The target is an ArsC family reductase from Cellvibrionales. The site in question is formed by loops and adjoining helices, where several arginines surround a small nonpolar patch.

Target sequence: MATLYGIHNCDKVKLALKWLKNAGIEHEFHDLRKDGLAHSTINSWIQRLDWQTFLNRRGLTWRRLSIEKQQEVSKANVADFFREQPMLMKRPILVYKETLVVGFSEGKYSALFLNRAADSE

The starting design is a helical minibinder of 75 residues: SEKERLTRKFLRLAKKEAGYLTAEMEFYARLIVEALMDGESASDLLGEIEEVMPPETAEIMKAVLRKFMEEIAKQ

The two are predicted to dock like this:
Amino acid sequence: MATLYGIHNCDKVKLALKWLKNAGIEHEFHDLRKDGLAHSTINSWIQRLDWQTFLNRRGLTWRRLSIEKQQEVSKANVADFFREQPMLMKRPILVYKETLVVGFSEGKYSALFLNRAADSE
Amino acid sequence: SEKERLTRKFLRLAKKEAGYLTAEMEFYARLIVEALMDGESASDLLGEIEEVMPPETAEIMKAVLRKFMEEIAKQ
């Protein structure tokens, strides 16, 4: 079962959901604002990938923070920032088995789910 | 600077749209222009505007962002 984490009105999340549906991939959607995200889940992700990989610096939620506040963010406290302000996370995040993909990448999704198409039949 | 030039353009459109300018509109206009210059999509910014601003301000700023993008595309 693949799980896609995001916020429903994000362009890249919409693209990822459309791709998964069109490809016939069984999946669940986890809304970061509605459903929240456990500290343990975030901690497991930032042990597998650099915590900065998950930080969205391009949106208004980051940009409206003071420089002092931005400089306070670190591996030790980023989970608190993500839980308080979910739009600080990059979206979407795909979790499937032992694979964690940050951002929508048609190539990575195809390799993960559809590499069997070359072997079909 | 290029950022200041684009911010003034954005604010000019905001004043036309609303008939006034607030400190909140000026603050977020700067951030929106910065985000666009760094490559953020206008579609994602429209969604964030709904999340970070009061509804009345958000509707004004969304309309302004759409018009701003149209004017930039002409140049």

The binder meets the target with its second and third helices and the loop between them. Helix 2 lies along target Leu60, Arg63 and Arg64, the loop faces Arg58, and helix 3 reaches from target Asp11 across Leu60 and Thr61 to Met87 and Arg33. All structures and outcomes here are computed predictions, untested by experiment.

## Step 1: Asp38Gly and Leu45Ala

Binder Asp38, in helix 2, forms a salt bridge with target Arg63, while Leu45, in helix 3, rests against target Leu60. The Asp38Gly/Leu45Ala variant is predicted to be probably a worse binder than the starting design, which remains the current lead.

Gly38 makes a backbone hydrogen bond to target Arg58, but Ala45 hardly reaches Leu60. The salt bridge to Arg63 disappears, as does one from binder Glu40 to Arg58. Lost charge pairing and lost nonpolar contact could both contribute.

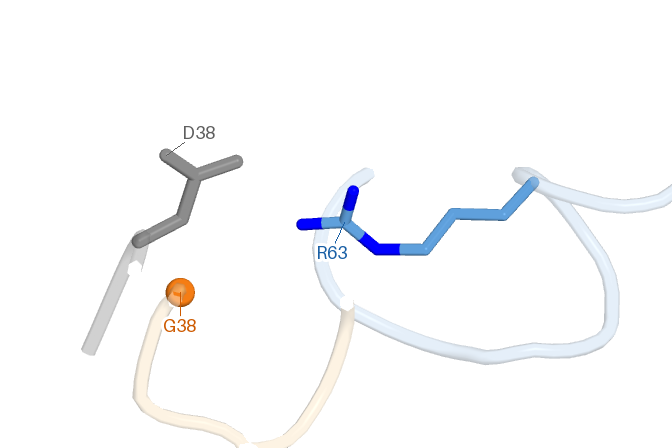
Asp38Gly beside target Arg63, with the old side chain gray, the new one orange and the target blue. Only one of the repeated predictions is pictured each time, with dashes for its possible hydrogen bonds; the text goes by what most predictions agree on, which may be fewer bonds.

## Step 2: Tyr28Glu and Ala35Asp

In binder helix 2, Tyr28 grazes target Arg64 and Ala35 lies against Arg63. Should the binder carry Tyr28Glu and Ala35Asp, its affinity is expected to fall sharply, so neither is kept.

The variant cannot be placed reliably on the target. Adding acids near arginines is apparently no guarantee of recognition, though the effects of the two swaps cannot be separated.

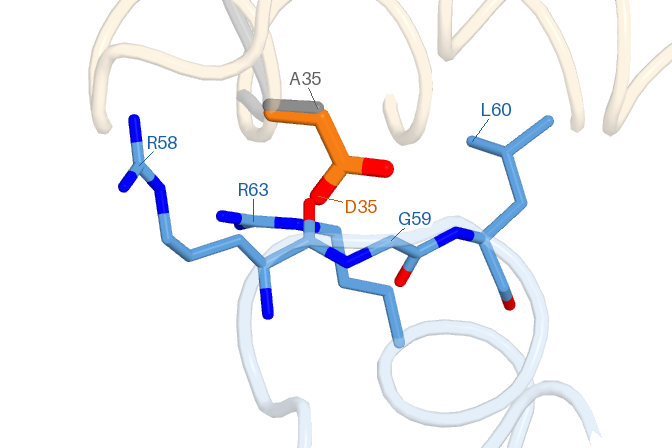
Ala35Asp, laid onto the earlier design's pose, with target Arg58, Gly59, Leu60 and Arg63.

## Step 3: Glu48Thr

Binder Glu48, in helix 3, touches target Gly59, Leu60 and Met87. It hydrogen-bonds to the backbone of Leu60 and Thr61 and to the Thr61 side chain. When Glu48Thr is introduced, predicted binding is weakened, and glutamate stays.

Thr48 retains only the Leu60 contact, and binder Glu40 loses its salt bridge to target Arg58. Backbone amides and a hydroxyl make good partners for a carboxylate, and the short, neutral threonine probably cannot engage them.

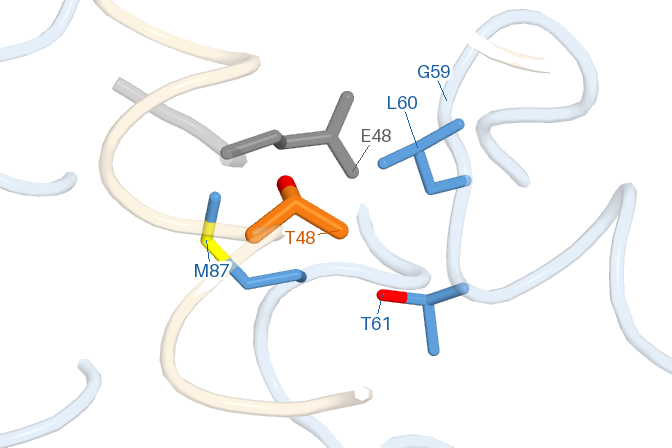
Glu48Thr with target Gly59, Leu60, Thr61 and Met87.

## Step 4: Leu31Lys and Ala35Asp

Binder Leu31 lies across target Arg63 and Arg64, one helical turn from Ala35, which also touches Arg63. The computed outcome of Leu31Lys with Ala35Asp is a large loss of binding, and both are discarded.

No dependable bound arrangement emerges. Lysine may repel the arginines, and aspartate may fit poorly in alanine's space. Ala35Asp is shared with step 2, which makes it suspect without isolating its effect.

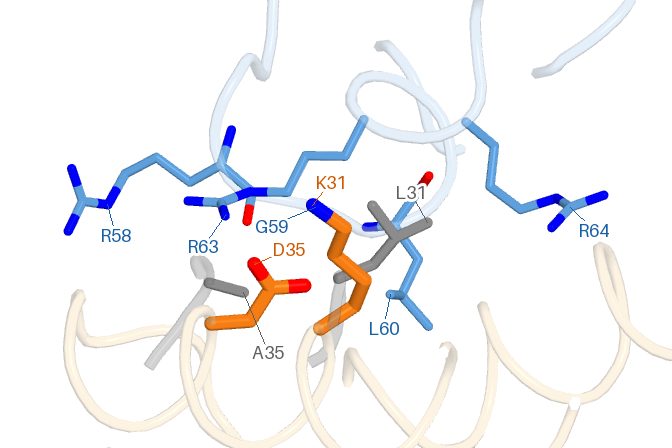
Leu31Lys and Ala35Asp with target Arg58, Leu60, Arg63 and Arg64.

## Step 5: Leu11Glu and Ala35Ser

Binder Leu11, in helix 1, has no lasting target contact, whereas Ala35 abuts target Arg63. With Leu11Glu and Ala35Ser, the binder is predicted to bind more readily, and this variant becomes the current lead.

Ser35 hydrogen-bonds to target Arg63 and the backbone of Arg58. Binder Glu40 gains contacts with target Asn56 and Gly59, and binder Ser43 bonds to the backbone of target Asp11. A small hydroxyl seems well suited to position 35. Since binder Glu11 makes no steady contact, serine is the likelier cause, but the paired swaps leave this unproven.

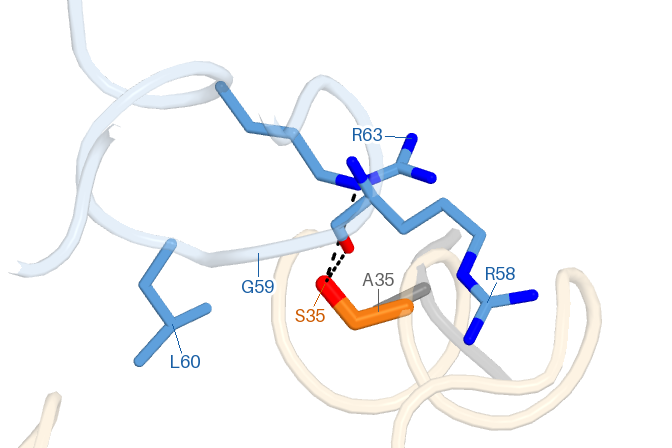
Ala35Ser with target Arg58, Gly59, Leu60 and Arg63.

## Step 6: Glu48Tyr

Glu48Tyr puts an aromatic ring in place of the binder carboxylate that bonds to target Leu60 and Thr61. The modelled outcome for binding is a steep decline, and the current lead stands.

Tyr48 still touches target Gly59 and Leu60 and finds hydrogen bonds to Asn56 and Arg91. However, the original bonds vanish, along with the contacts that binder Glu40 and Ser43 gained in step 5. The new bonds apparently cannot repay those losses.

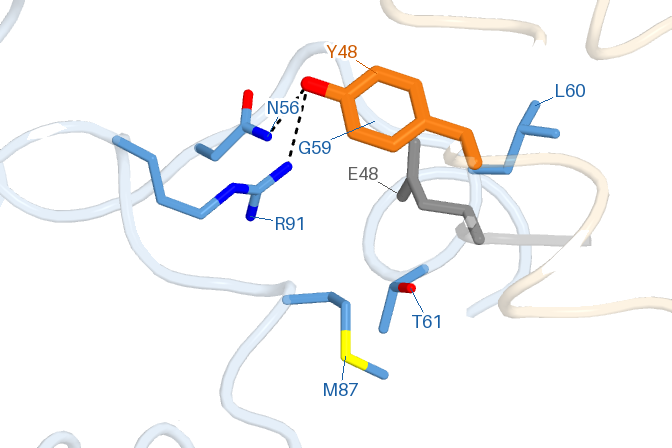
Glu48Tyr with target Asn56, Leu60, Thr61 and Arg91.

## Step 7: Asp44Ser

In the current lead, Asp44 of helix 3 forms a salt bridge with target Arg91. In prediction, the Asp44Ser variant looks like neither a better nor a worse binder, and it is not adopted.

Ser44 hydrogen-bonds to the same arginine, suggesting that a neutral polar partner can stand in for the charged one.

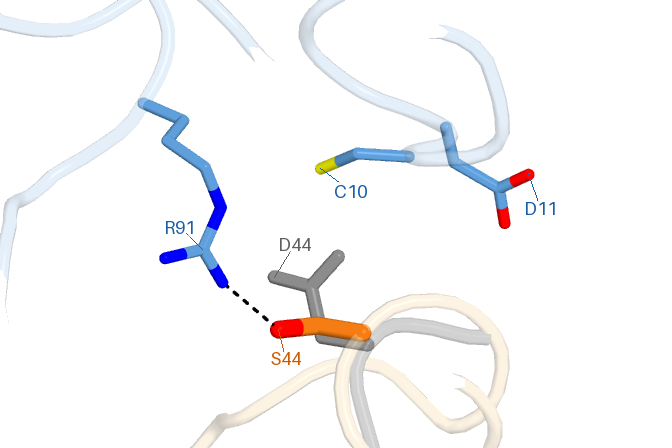
Asp44Ser with target Cys10, Asp11 and Arg91.

## Step 8: Asp44Val

Asp44Val replaces the same partner of target Arg91 with a branched hydrocarbon. Should the binder carry this swap, its predicted affinity falls, so aspartate is retained.

Val44 leans on target Cys10 but offers Arg91 no bond, and binder Ser43 loses a hydrogen bond to target Asp11. Together with the serine result, this suggests that position 44 needs polarity more than charge.

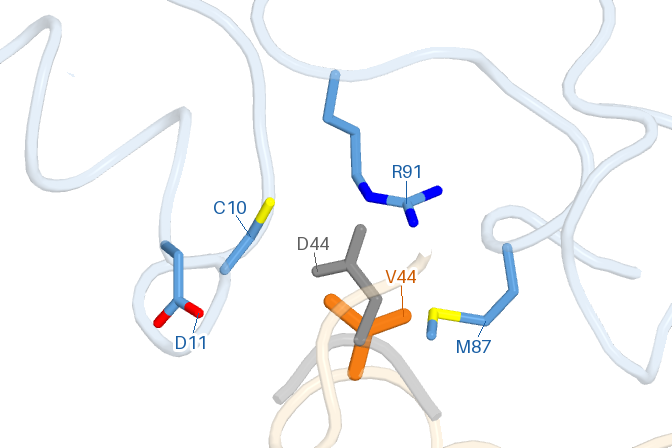
Asp44Val with target Cys10, Asp11, Met87 and Arg91.

## Step 9: Leu31Ile

Binder Leu31 covers target Arg63 and Arg64. When Leu31Ile is introduced, computed binding is essentially unchanged, and leucine stays.

Ile31 keeps both contacts and also reaches target Leu60, without evident benefit. Arginine has a hydrocarbon stem beneath its charged tip, and either isomer probably covers such a surface adequately.

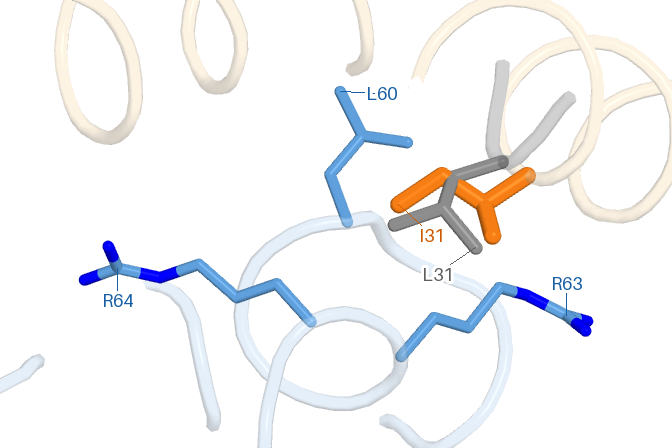
Leu31Ile with target Leu60, Arg63 and Arg64.

## Step 10: Tyr28Lys

Binder Tyr28 only brushes target Arg64. The predicted outcome of Tyr28Lys is a loss of binding, and the swap is set aside.

Lys28 makes no persistent contact, and neighbouring binder Phe27 loses its hold on Arg64. A positive charge may push the arginine away, which would explain why so peripheral a position matters.

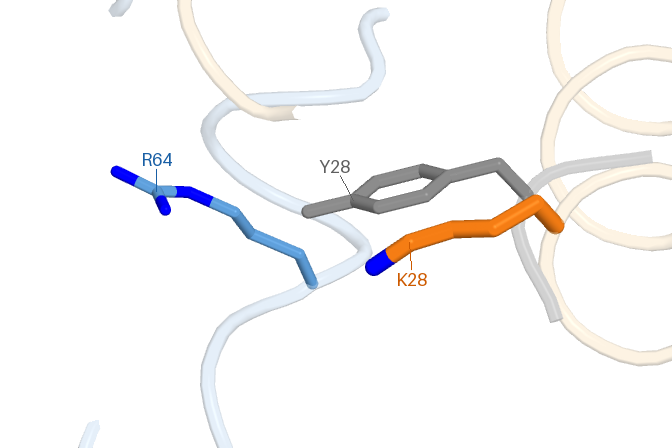
Tyr28Lys with target Arg64.

## Step 11: Gly47Leu

Binder Gly47, in helix 3, makes only glancing contact with target Arg33 and Met87. Carrying Gly47Leu, the binder is expected to bind more readily, and it becomes the current lead.

Leu47 settles against target Asn9, although binder Ser43 gives up its bond to the backbone of target Asp11. The larger side chain probably fills unused space. Leucine also favors a helix more than glycine does, so it may steady this segment.

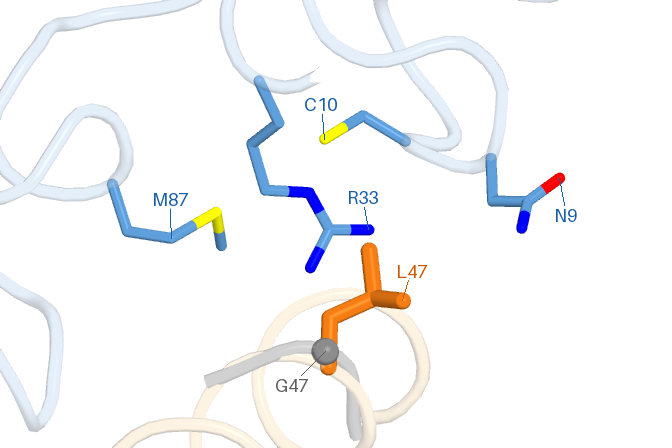
Gly47Leu with target Asn9, Cys10, Arg33 and Met87.

## Step 12: Glu48Asp

Glu48Asp shortens by one carbon the binder acid that bonds to target Leu60 and Thr61. The predicted outcome for binding is no real change, and glutamate is carried forward.

Asp48 keeps the bonds to the Leu60 backbone and Thr61 side chain, but loses those contacts made with the Thr61 backbone and Met87. Binder Leu47 now touches that methionine. Keeping a carboxylate seems to matter more than its exact reach.

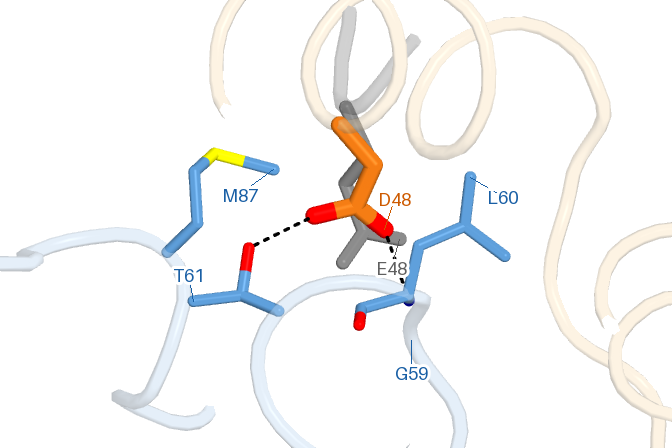
Glu48Asp with target Gly59, Leu60, Thr61 and Met87.

## Step 13: Glu48Arg

Glu48Arg lengthens the binder side chain facing target Leu60 and Thr61 and reverses its charge. The modelled variant looks like a far worse binder than the current lead and is dropped.

Its position on the target is too uncertain to assign contacts. Arginine donates hydrogen bonds where the target's backbone amides need an acceptor, a plausible mismatch given that only aspartate has matched glutamate here.

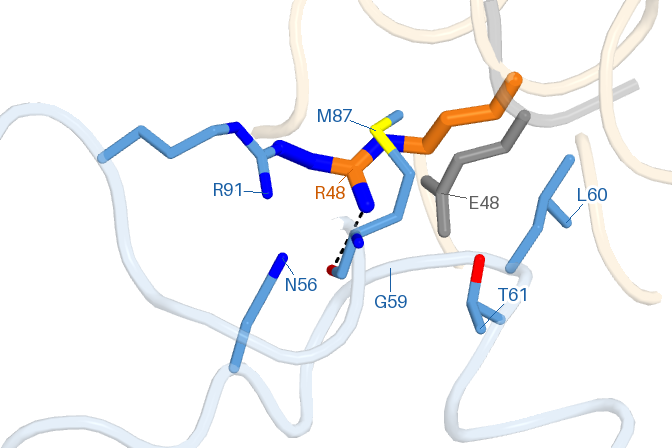
Glu48Arg with target Asn56, Leu60, Thr61 and Arg91.

## Step 14: Tyr28Phe

Tyr28Phe removes the hydroxyl from the binder ring that skims target Arg64. Should the binder carry it, affinity is predicted to hold steady, so tyrosine remains.

Phe28 touches Arg64 just as lightly, and a new salt bridge from binder Glu40 to target Arg91 brings no clear advantage. The hydroxyl appears dispensable, and the contrast with lysine suggests that an uncharged ring suits this edge.

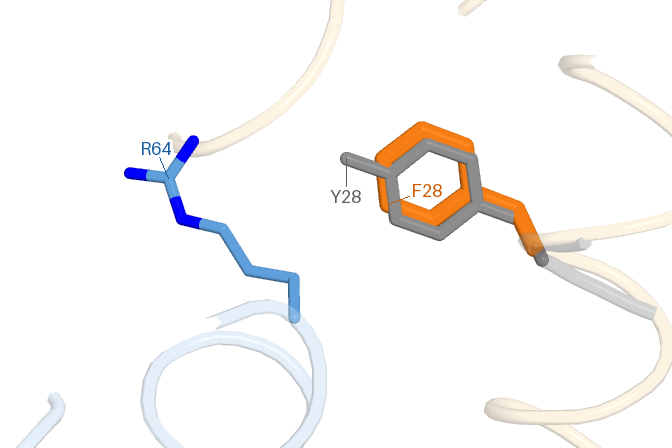
Tyr28Phe with target Arg64.

## Step 15: Glu40Tyr

Glu40, in the binder's loop, hydrogen-bonds to target Asn56 and rests on Arg58. When Glu40Tyr is introduced, predicted binding improves, and the swap joins the current lead.

Tyr40 lies against target Asn56, Arg58 and Gly59 and hydrogen-bonds to both Asn56 and Arg91. Binder Asp44 also gains a bond to the backbone of target Asp11. The likely advantage is a broad ring that covers the target loop while positioning a polar tip.

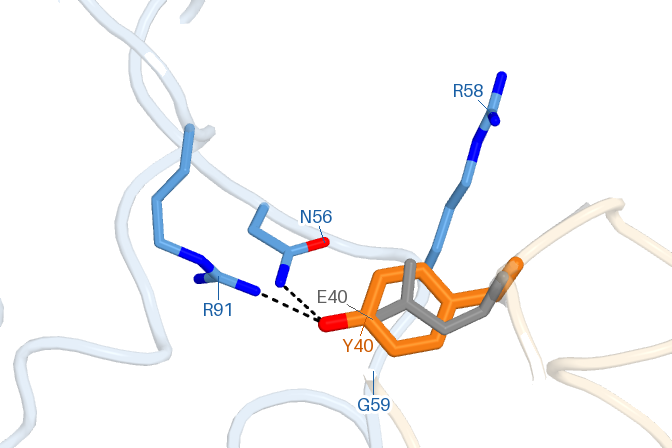
Glu40Tyr with target Asn56, Arg58, Gly59 and Arg91.

## Step 16: Ser43Ala

Binder Ser43, early in helix 3, hydrogen-bonds to target Asp11. The computed outcome of Ser43Ala is no real change in binding, and serine is kept.

Ala43 scarcely meets Asp11, but binder Ser41 now presses against it. That contact, or alanine's preference for helices, may offset the missing bond.

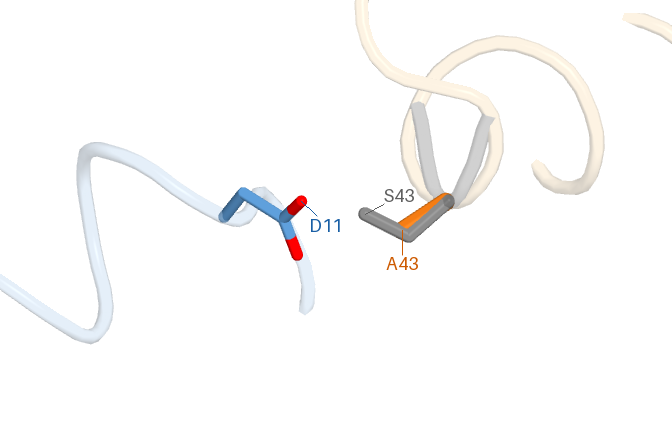
Ser43Ala with target Asp11.

## Step 17: Tyr40Gln

Binder Tyr40 covers target Asn56, Arg58 and Gly59 and bonds to Asn56 and Arg91. With Tyr40Gln, the binder is predicted to bind less readily, so tyrosine stays.

Gln40 touches Arg58 and Gly59 but makes neither hydrogen bond. Binder Ser41 and Asp44 also lose their bonds to target Asp11. A flexible amide apparently cannot reproduce the reach and rigidity of the phenol.

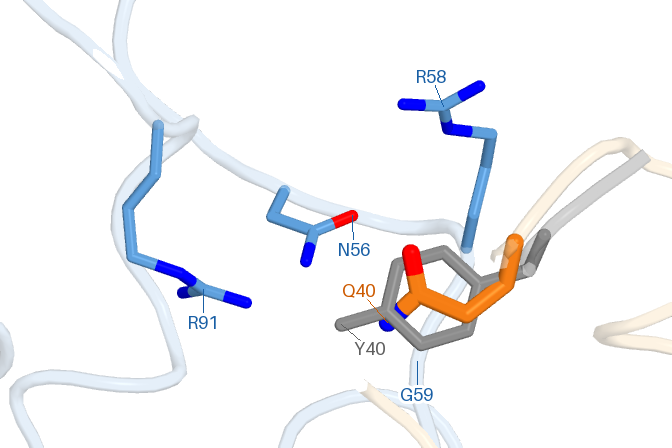
Tyr40Gln with target Asn56, Arg58, Gly59 and Arg91.

## Step 18: Asp38Tyr

Asp38Tyr replaces the binder acid paired with target Arg63. The expected outcome for binding is a decline, and the swap is not retained.

Tyr38 lies against target Arg58 and Arg63, but the salt bridge is gone, as is the bond from binder Ser35 to Arg63. Aspartate may hold this arginine in place for both interactions, a reading compatible with the probable loss in step 1.

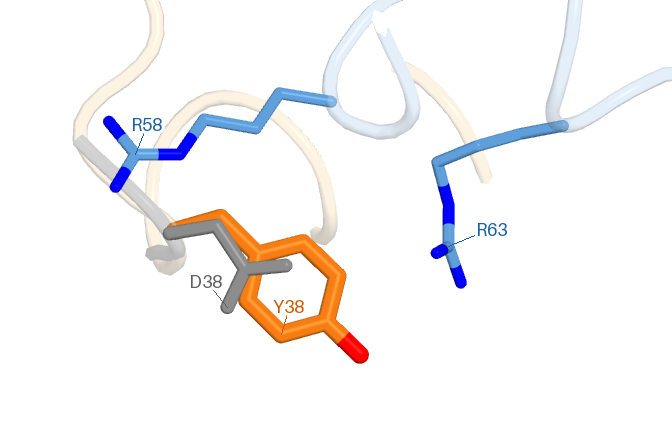
Asp38Tyr with target Arg58 and Arg63.

## The resulting design

The best design comes from step 15 and carries Leu11Glu, Ala35Ser, Glu40Tyr and Gly47Leu. It is predicted to bind far better than the starting design, with a confidently modelled interface.

Final sequence: SEKERLTRKFERLAKKEAGYLTAEMEFYARLIVESLMDGYSASDLLLEIEEVMPPETAEIMKAVLRKFMEEIAKQ

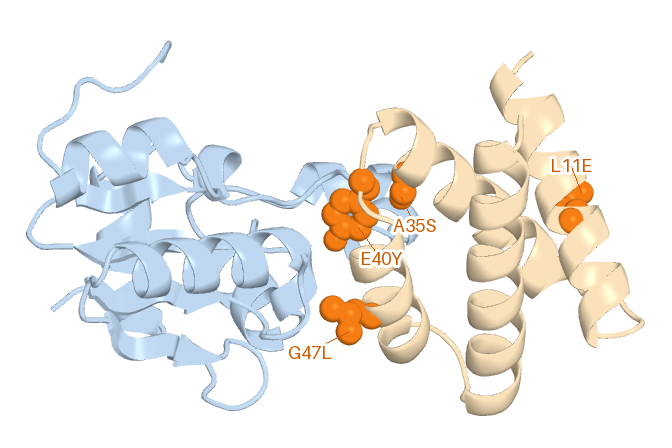
The final complex, with the target pale blue, the binder pale orange and the changed side chains as orange spheres.

## What the target asks of a binder

The predictions favor a carboxylate at binder position 48, bonded to target Leu60 and Thr61, with binder Ile32, Leu45 and Val52 giving Leu60 nonpolar cover. Along target Arg63 and Arg64, they favor a binder presenting an uncharged ring at 28, an aliphatic side chain at 31, probably serine at 35, and an acid at 38. Elsewhere on the binder, they prefer tyrosine at 40, a small polar partner for target Arg91 at 44, and leucine over glycine at 47.

They weigh against removing the acids at 38 and 48, and against lysine at 28, glutamine at 40 and valine at 44. Aspartate at 35 and lysine at 31 are also suspect, although both appear only in paired swaps. Despite its many arginines, this site seems to reward negative charge only where the geometry suits it.